Fitting a helical minibinder to a VapC family toxin

The site on this target, a VapC family toxin from a type II toxin-antitoxin system of Gammaproteobacteria, poses a problem of mixed chemistry. Its helices present isoleucine and phenylalanine right beside glutamate, arginine and asparagine. A binder has to cover the greasy surface while leaving the neighboring polar groups with either water or a partner. All structures and binding effects described here are computed, and none is measured.

The target sequence is: MILVDTSVWIDHLRYGDEFFQALLRENICIHPMVIGELACGNLHNRNQLIKLWNGLPSVVVASHEEVMIFLSRNNLAGKGIGYIDAHLLASAIIETDTLLWTVDKRLAEVADSFNLLYDLKYHYGT

The starting binder, 93 residues long, is: SFRALLAAARERIERFRRRWRNGDSSELEAIERDLIALILSLGDLDPRSRPRVRAALQRALRLARRARRSGGGDLPENFEEVFKAYEKAIEAA

Backbone model:
Amino acid sequence: MILVDTSVWIDHLRYGDEFFQALLRENICIHPMVIGELACGNLHNRNQLIKLWNGLPSVVVASHEEVMIFLSRNNLAGKGIGYIDAHLLASAIIETDTLLWTVDKRLAEVADSFNLLYDLKYHYGT
Amino acid sequence: SFRALLAAARERIERFRRRWRNGDSSELEAIERDLIALILSLGDLDPRSRPRVRAALQRALRLARRARRSGGGDLPENFEEVFKAYEKAIEAA
């Protein structure tokens, strides 16, 4: 499964519905906090998008306390990742065979240190 | 520490194993949370052992979640597999 972050979703929403079809072929999943973050925005086709996101596979969600343990035990403070980013990493670690898709270099660097980074160059070798 | 989390989780799993034989499944969600906390604490381990310990803990978590969803069906067999996967994680650590 490929767990997609908020910024990747925003980029692909700009380029239309045909891109969603290509994205769905990649076996993507979504984190509930990413749905919430996207829903705070000014969405074109809001009801359709929320229905789409609620229909995608979801991941195990770590509790706030578990994310705080994760940050502490892995020395992730000061790495330039936000709280939702920490939730994404935690869920990707908990799930079997789940990689994180992000365009944020700092989040990608942390994800790569856990062998959790979805590498577009490797996957899209075309 | 990761060792302290392992010791606490082992005590809960042993207690649950005894209670399970008497039809008590009340601590299964707490076992799932113990396993999640362990997976999220792998940063304390030597990097070479992390993948094997992670895989064993992920298997234990998957089995524990299956046992909870089944509402207690074949529970003795399902829980013995959870315990075996957990012990494999201890050996790998």

At the outset, the binder's second helix lays Ile36, Ile39 and Leu40 around target Ile94, with Leu40 also reaching target Glu66, Phe70 and Ala90. On either side, binder Arg33 and Asp44 form salt bridges with target Glu66 and Arg73, respectively. From the third helix, binder Arg54 and Gln58 hydrogen-bond to the target's backbone. Each design makes one or more swaps in the template, meaning the best binder so far.

Through L61H the starting binder is modified, and its predicted affinity rises. Leu61, on the binder's third helix, only grazes target Ile94, whereas histidine rests against target Val60. Elsewhere, binder Arg65 gains a salt bridge to target Glu95, and binder Arg54 loses its hydrogen bond to the backbone of target Ile93. A flat, partly polar ring may suit this loop at the border of the greasy patch. This design becomes the template.

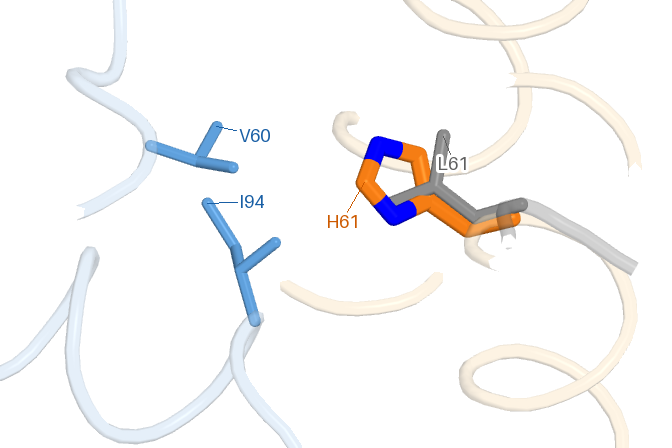
L61H beside target Val60 and Ile94, with the old side chain in gray, the new one in orange and target residues in blue. Throughout, dashed lines are the polar contacts of just the one model drawn; the discussion ignores those that don't recur across predictions.

Binding is evaluated for S1E/I36Y/L40R, which is predicted to hurt it badly. No reliable bound arrangement emerges, so the new contacts cannot be described. Binder Ser1 only brushes target Arg73 in the template, but binder Ile36 and Leu40 cover the hydrophobic center. A bulky ring and a charge there plausibly spoil the fit, although their effects cannot be separated. The swaps are dropped.

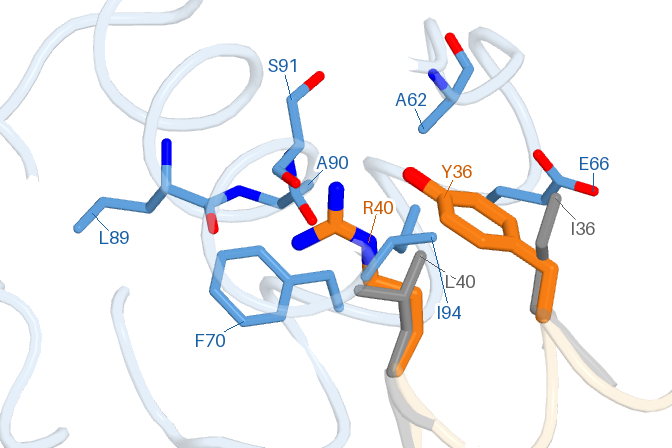
L40R and I36Y laid onto the template's pose, near target Glu66, Phe70, Ala90 and Ile94.

R33H/L40N/S41V renders the binder far less potent in predicted binding. Its position on the target is again uncertain. Histidine is shorter than binder Arg33 and mostly uncharged, making it an unlikely salt-bridge partner for target Glu66, while asparagine puts a polar amide where binder Leu40 meets hydrocarbon. Binder Ser41, at the fringe of target Ile69 and Arg73, also loses its hydroxyl. Any of these could contribute, and the template stands.

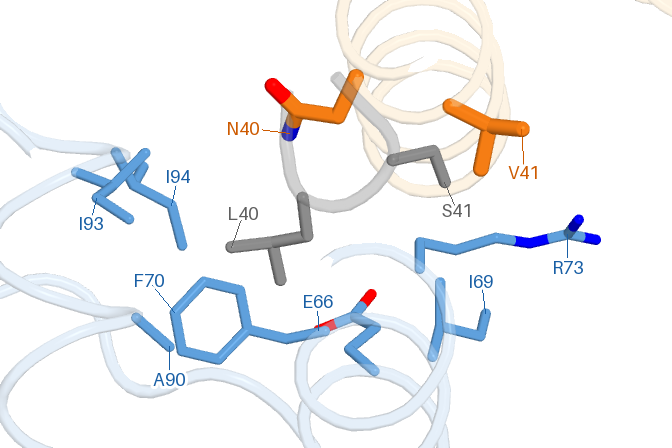
L40N and S41V laid onto the template's pose, near target Ile69, Phe70, Arg73 and Ile94.

Relative to the template, S1A/L42F/H61R makes a poorer predicted binder. Binder position 1 still skims target Arg73, and neither leucine nor phenylalanine at binder position 42 keeps a lasting contact. Binder Arg61 trades histidine's contact with target Val60 for packing against target Ile94 and a salt bridge to target Glu95. Leaving Val60 may be costly, or phenylalanine may disturb the binder's own fold. His61 stays, along with the rest of the template.

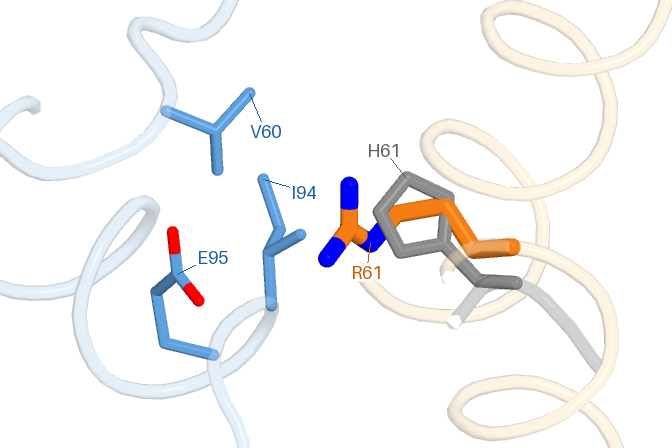
H61R with target Val60, Ile94 and Glu95.

E27D/A37V/D44E, when placed in the template, shifts predicted binding favorably. Binder position 27 stays clear of the target. Binder Ala37 hardly reaches target Ile69, but the larger valine settles against it. Binder Glu44, a methylene longer than aspartate, keeps the salt bridge to target Arg73 and also lies along that side chain, which now takes a hydrogen bond partner in binder Ser41. Better reach at positions 37 and 44 is the likely explanation, though neither is tested alone. All three swaps enter the template.

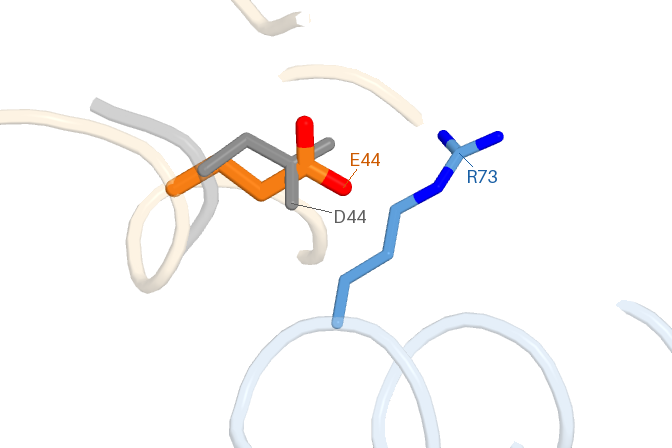
D44E beside target Arg73.

The A67T swap is about neutral for predicted binding. Neither alanine nor threonine at this position on the binder's third helix engages the target steadily, so the added hydroxyl presumably has little to offer the interface. The template keeps Ala67.

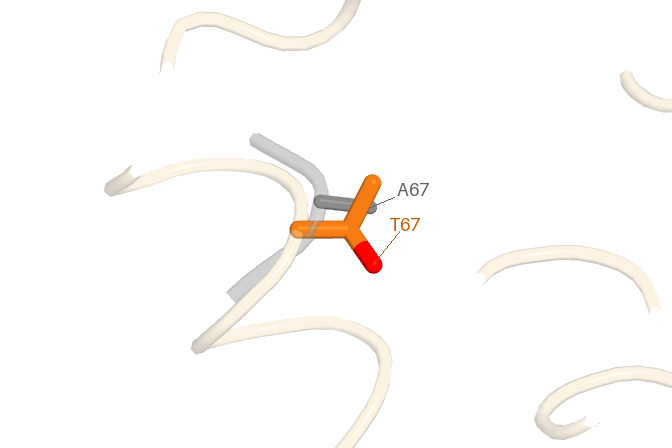
A67T, with no target residue near enough to be drawn.

With I36Y/L40W/E44W the binder's computed affinity falls steeply. The complex has no dependable geometry. Large aromatic rings replace binder Ile36 and Leu40 over target Glu66 and Ile94, and the carboxylate that pairs with target Arg73 disappears. Crowding along the second helix and the loss of charge pairing are both reasonable suspects. None of the swaps is kept.

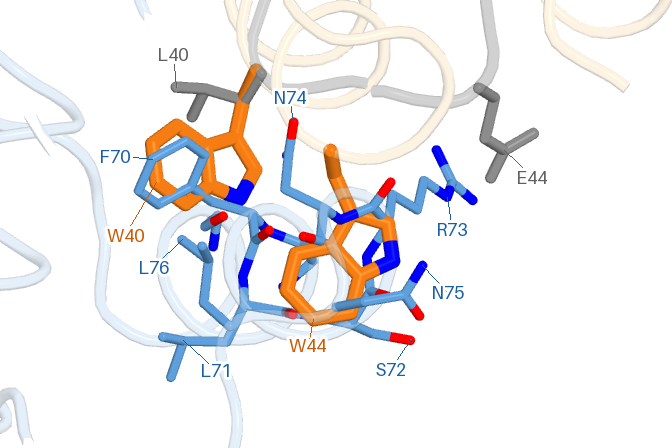
L40W and E44W laid onto the template's pose, near target Glu66, Phe70, Arg73 and Asn74.

Binding is evaluated for R62A, which is predicted to help it. Arg62, on the binder's third helix, hydrogen-bonds to target Thr96, and alanine gives up that bond without making a stable contact of its own. Meanwhile, binder Arg54 comes to lie against target Leu116. Removing a long, charged side chain from an arginine-rich helix may let it settle more comfortably, and an exposed hydrogen bond is often worth little because water competes for it. Ala62 joins the template.

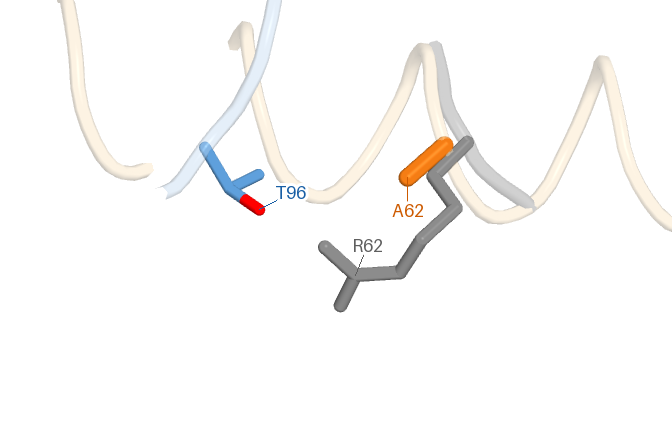
R62A beside target Thr96.

R59T renders the binder neither clearly more nor clearly less potent in modelled binding. Binder position 59 has no persistent target contact with either side chain. Binder Leu5 picks up packing against target Arg73, to no evident benefit. Removing an arginine from the third helix thus does not seem helpful in itself, and the template is unchanged.

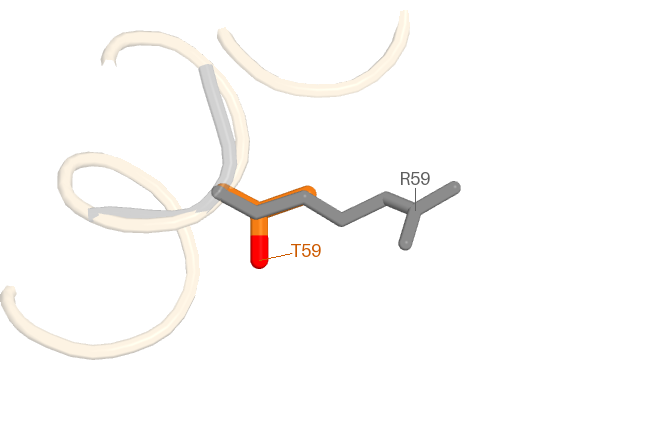
R59T, with no target residue close enough to show.

Compared with the template, L5F/Q58M/R65Q makes a much poorer predicted binder. Binder Gln58 hydrogen-bonds to the backbone of target Ile93 and Glu95, whereas methionine, lacking the amide, merely skims that stretch. Binder Gln65 holds target Val60 more loosely than arginine does, and binder Phe5 loses leucine's faint contact with target Arg73. Binder Ile39 and Arg54 also shed contacts, though binder Leu40 and Ser41 add some. Leaving the target's backbone without its partner is a plausible cause, but Q58M is not isolated. The design is set aside.

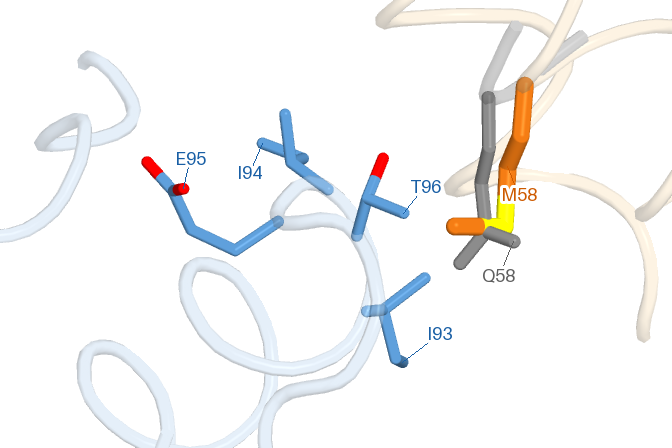
Q58M with target Ile93, Ile94, Glu95 and Thr96.

V37I/L40F/R65K, when placed in the template, shifts predicted binding unfavorably. Binder Ile37 still meets target Ile69, and binder Lys65 still meets target Val60. Binder Phe40 keeps leucine's contacts and extends to target Ile93. However, binder Gly43 loses its backbone hydrogen bond to target Asn74, and binder Glu44 loses both its packing and its salt bridge with target Arg73. The added bulk may nudge this end of the second helix out of place. The template is retained.

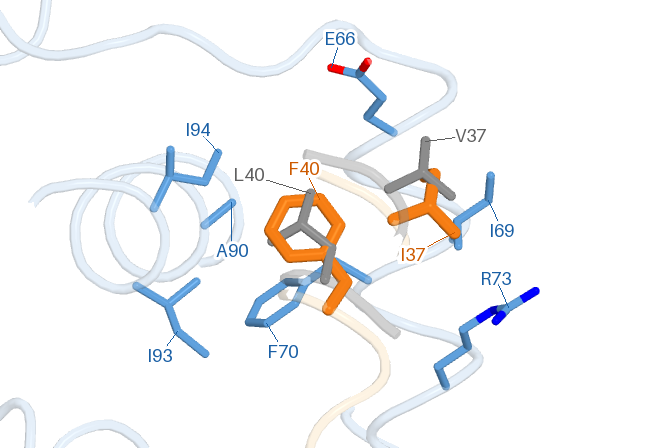
L40F and V37I near target Ile69, Phe70, Arg73 and Ile93.

The I36L/V37L/G43D change greatly hurts predicted binding. Both new binder leucines preserve the earlier packing, and Leu37 also reaches target Glu66. Binder Asp43 exchanges glycine's backbone hydrogen bond to target Asn74 for packing and a salt bridge with target Arg73. Binder Glu44 no longer lies against that arginine, and binder Arg54 comes off target Ile93 and Leu116. The new carboxylate may compete with its neighbor, though the altered shapes at positions 36 and 37 could matter too. Nothing is carried forward.

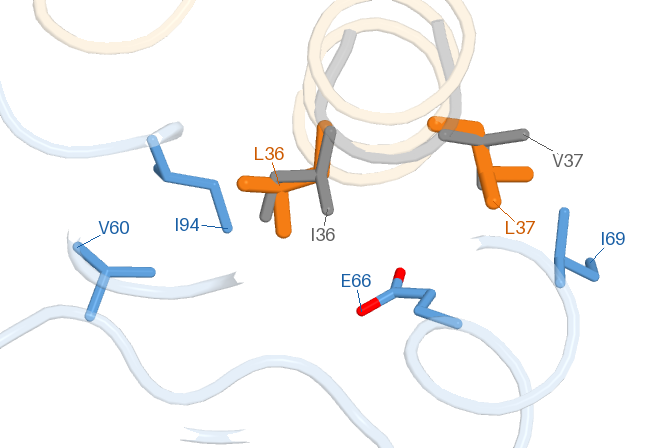
I36L and V37L with target Val60, Glu66, Ile69 and Ile94.

Through S41D the binder is modified, and its predicted affinity falls sharply. Binder Ser41 hydrogen-bonds to target Arg73, while aspartate forms a salt bridge with it and presses against both it and target Ile69. Yet binder Gly43 loses its bond to target Asn74, and binder Glu44 and Arg54 lose their packing against target Arg73 and Ile93, respectively. A carboxylate is costly to strip of water beside an isoleucine, and this one seems also to upset the surrounding polar network. The template keeps Ser41.

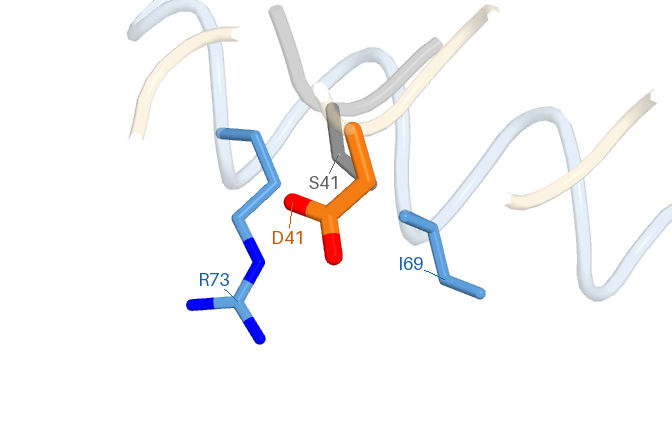
S41D with target Ile69 and Arg73.

Binding is evaluated for I36Q/L40F/R54K, which is predicted to hurt it severely. Binder Gln36 stays against target Ile94 but hydrogen-bonds to target Glu66 in place of packing there. Binder Phe40 again reaches target Ile93, and binder Glu44 again loses its packing with target Arg73. Binder Lys54 keeps arginine's hydrogen bond to the backbone of target Phe114, but not its contact with target Ile93 and Leu116. Polarity and bulk at the hydrophobic center may both be penalized. The template stands.

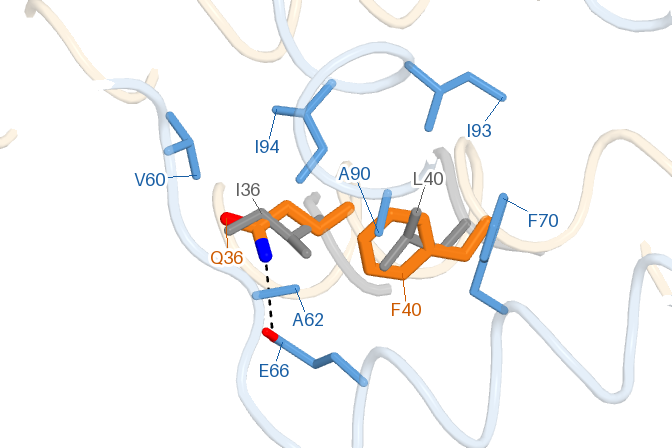
L40F and I36Q near target Glu66, Phe70, Ile93 and Ile94.

L42K renders the binder far less potent in computed binding. No trustworthy placement on the target remains. Binder Leu42 has only a glancing contact with target Asn74, so interface contacts do not explain the loss. The leucine may instead support the binder's own helical bundle, a job for which charged lysine is ill suited. Leu42 is retained.

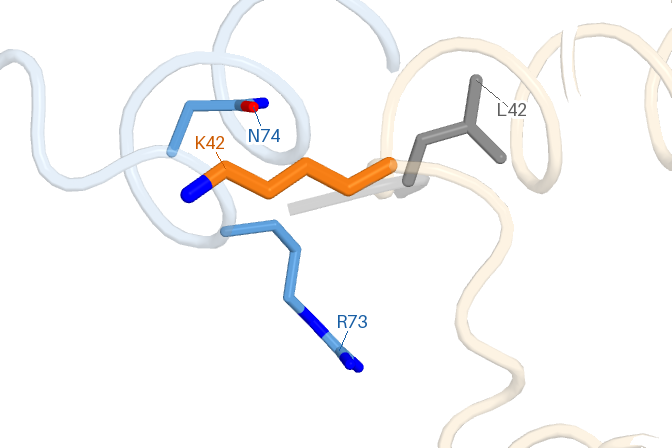
L42K laid onto the template's pose, near target Arg73 and Asn74.

Relative to the template, R54I makes a roughly equivalent predicted binder. Binder Arg54 lies against target Ile93 and Leu116 and hydrogen-bonds to the backbone of target Phe114, and isoleucine keeps none of this. Binder Gln58 also loses its bond to the backbone of target Glu95. New packing of binder Leu40 against target Ile93, and of binder Leu42 against target Phe114, may compensate. The template keeps Arg54.

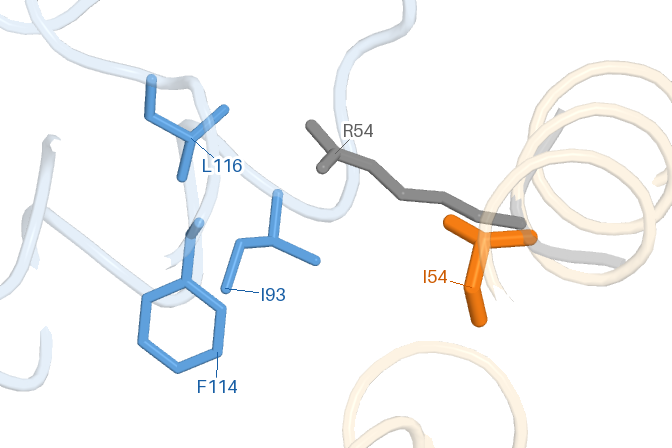
R54I with target Ile93, Phe114 and Leu116.

The best design overall carries E27D/A37V/D44E/L61H/R62A. It is predicted to bind far better than the starting binder, and its interface is modelled with confidence.

Its sequence is: SFRALLAAARERIERFRRRWRNGDSSDLEAIERDLIVLILSLGELDPRSRPRVRAALQRAHALARRARRSGGGDLPENFEEVFKAYEKAIEAA

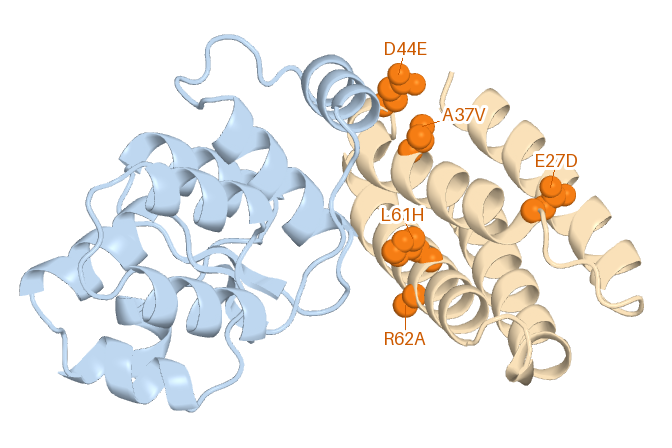
The whole final complex, with the target in pale blue, the binder in pale orange and the side chains that differ from the start as orange spheres.

The predictions favor a second helix that offers this target medium-sized aliphatic side chains: binder Ile36, Ile39 and Leu40 over the patch formed by target Phe70, Ala90, Ile93 and Ile94, and binder Val37 against target Ile69. Every design that replaces binder Ile36 or Leu40 fares worse, although always with other swaps present. Around that center, they favor binder Arg33 paired with target Glu66, a small neutral Ser41 and a long acidic Glu44 on the binder meeting target Arg73, and binder Gly43 bonding through its backbone to target Asn74.

On the binder's third helix, the favored arrangement has the Gln58 amide bonded to the target's backbone, His61 against target Val60 and Ile94, Arg65 also against target Val60, and a small alanine at position 62. Binder positions 54, 59 and 67 tolerate the single swaps tried. The predictions argue against aromatic, polar or charged residues at binder positions 36 and 40, against lysine in place of binder Leu42, and against extra carboxylates crowded around target Arg73. A new salt bridge appears to be a poor trade here when it displaces packing and hydrogen bonds already in place.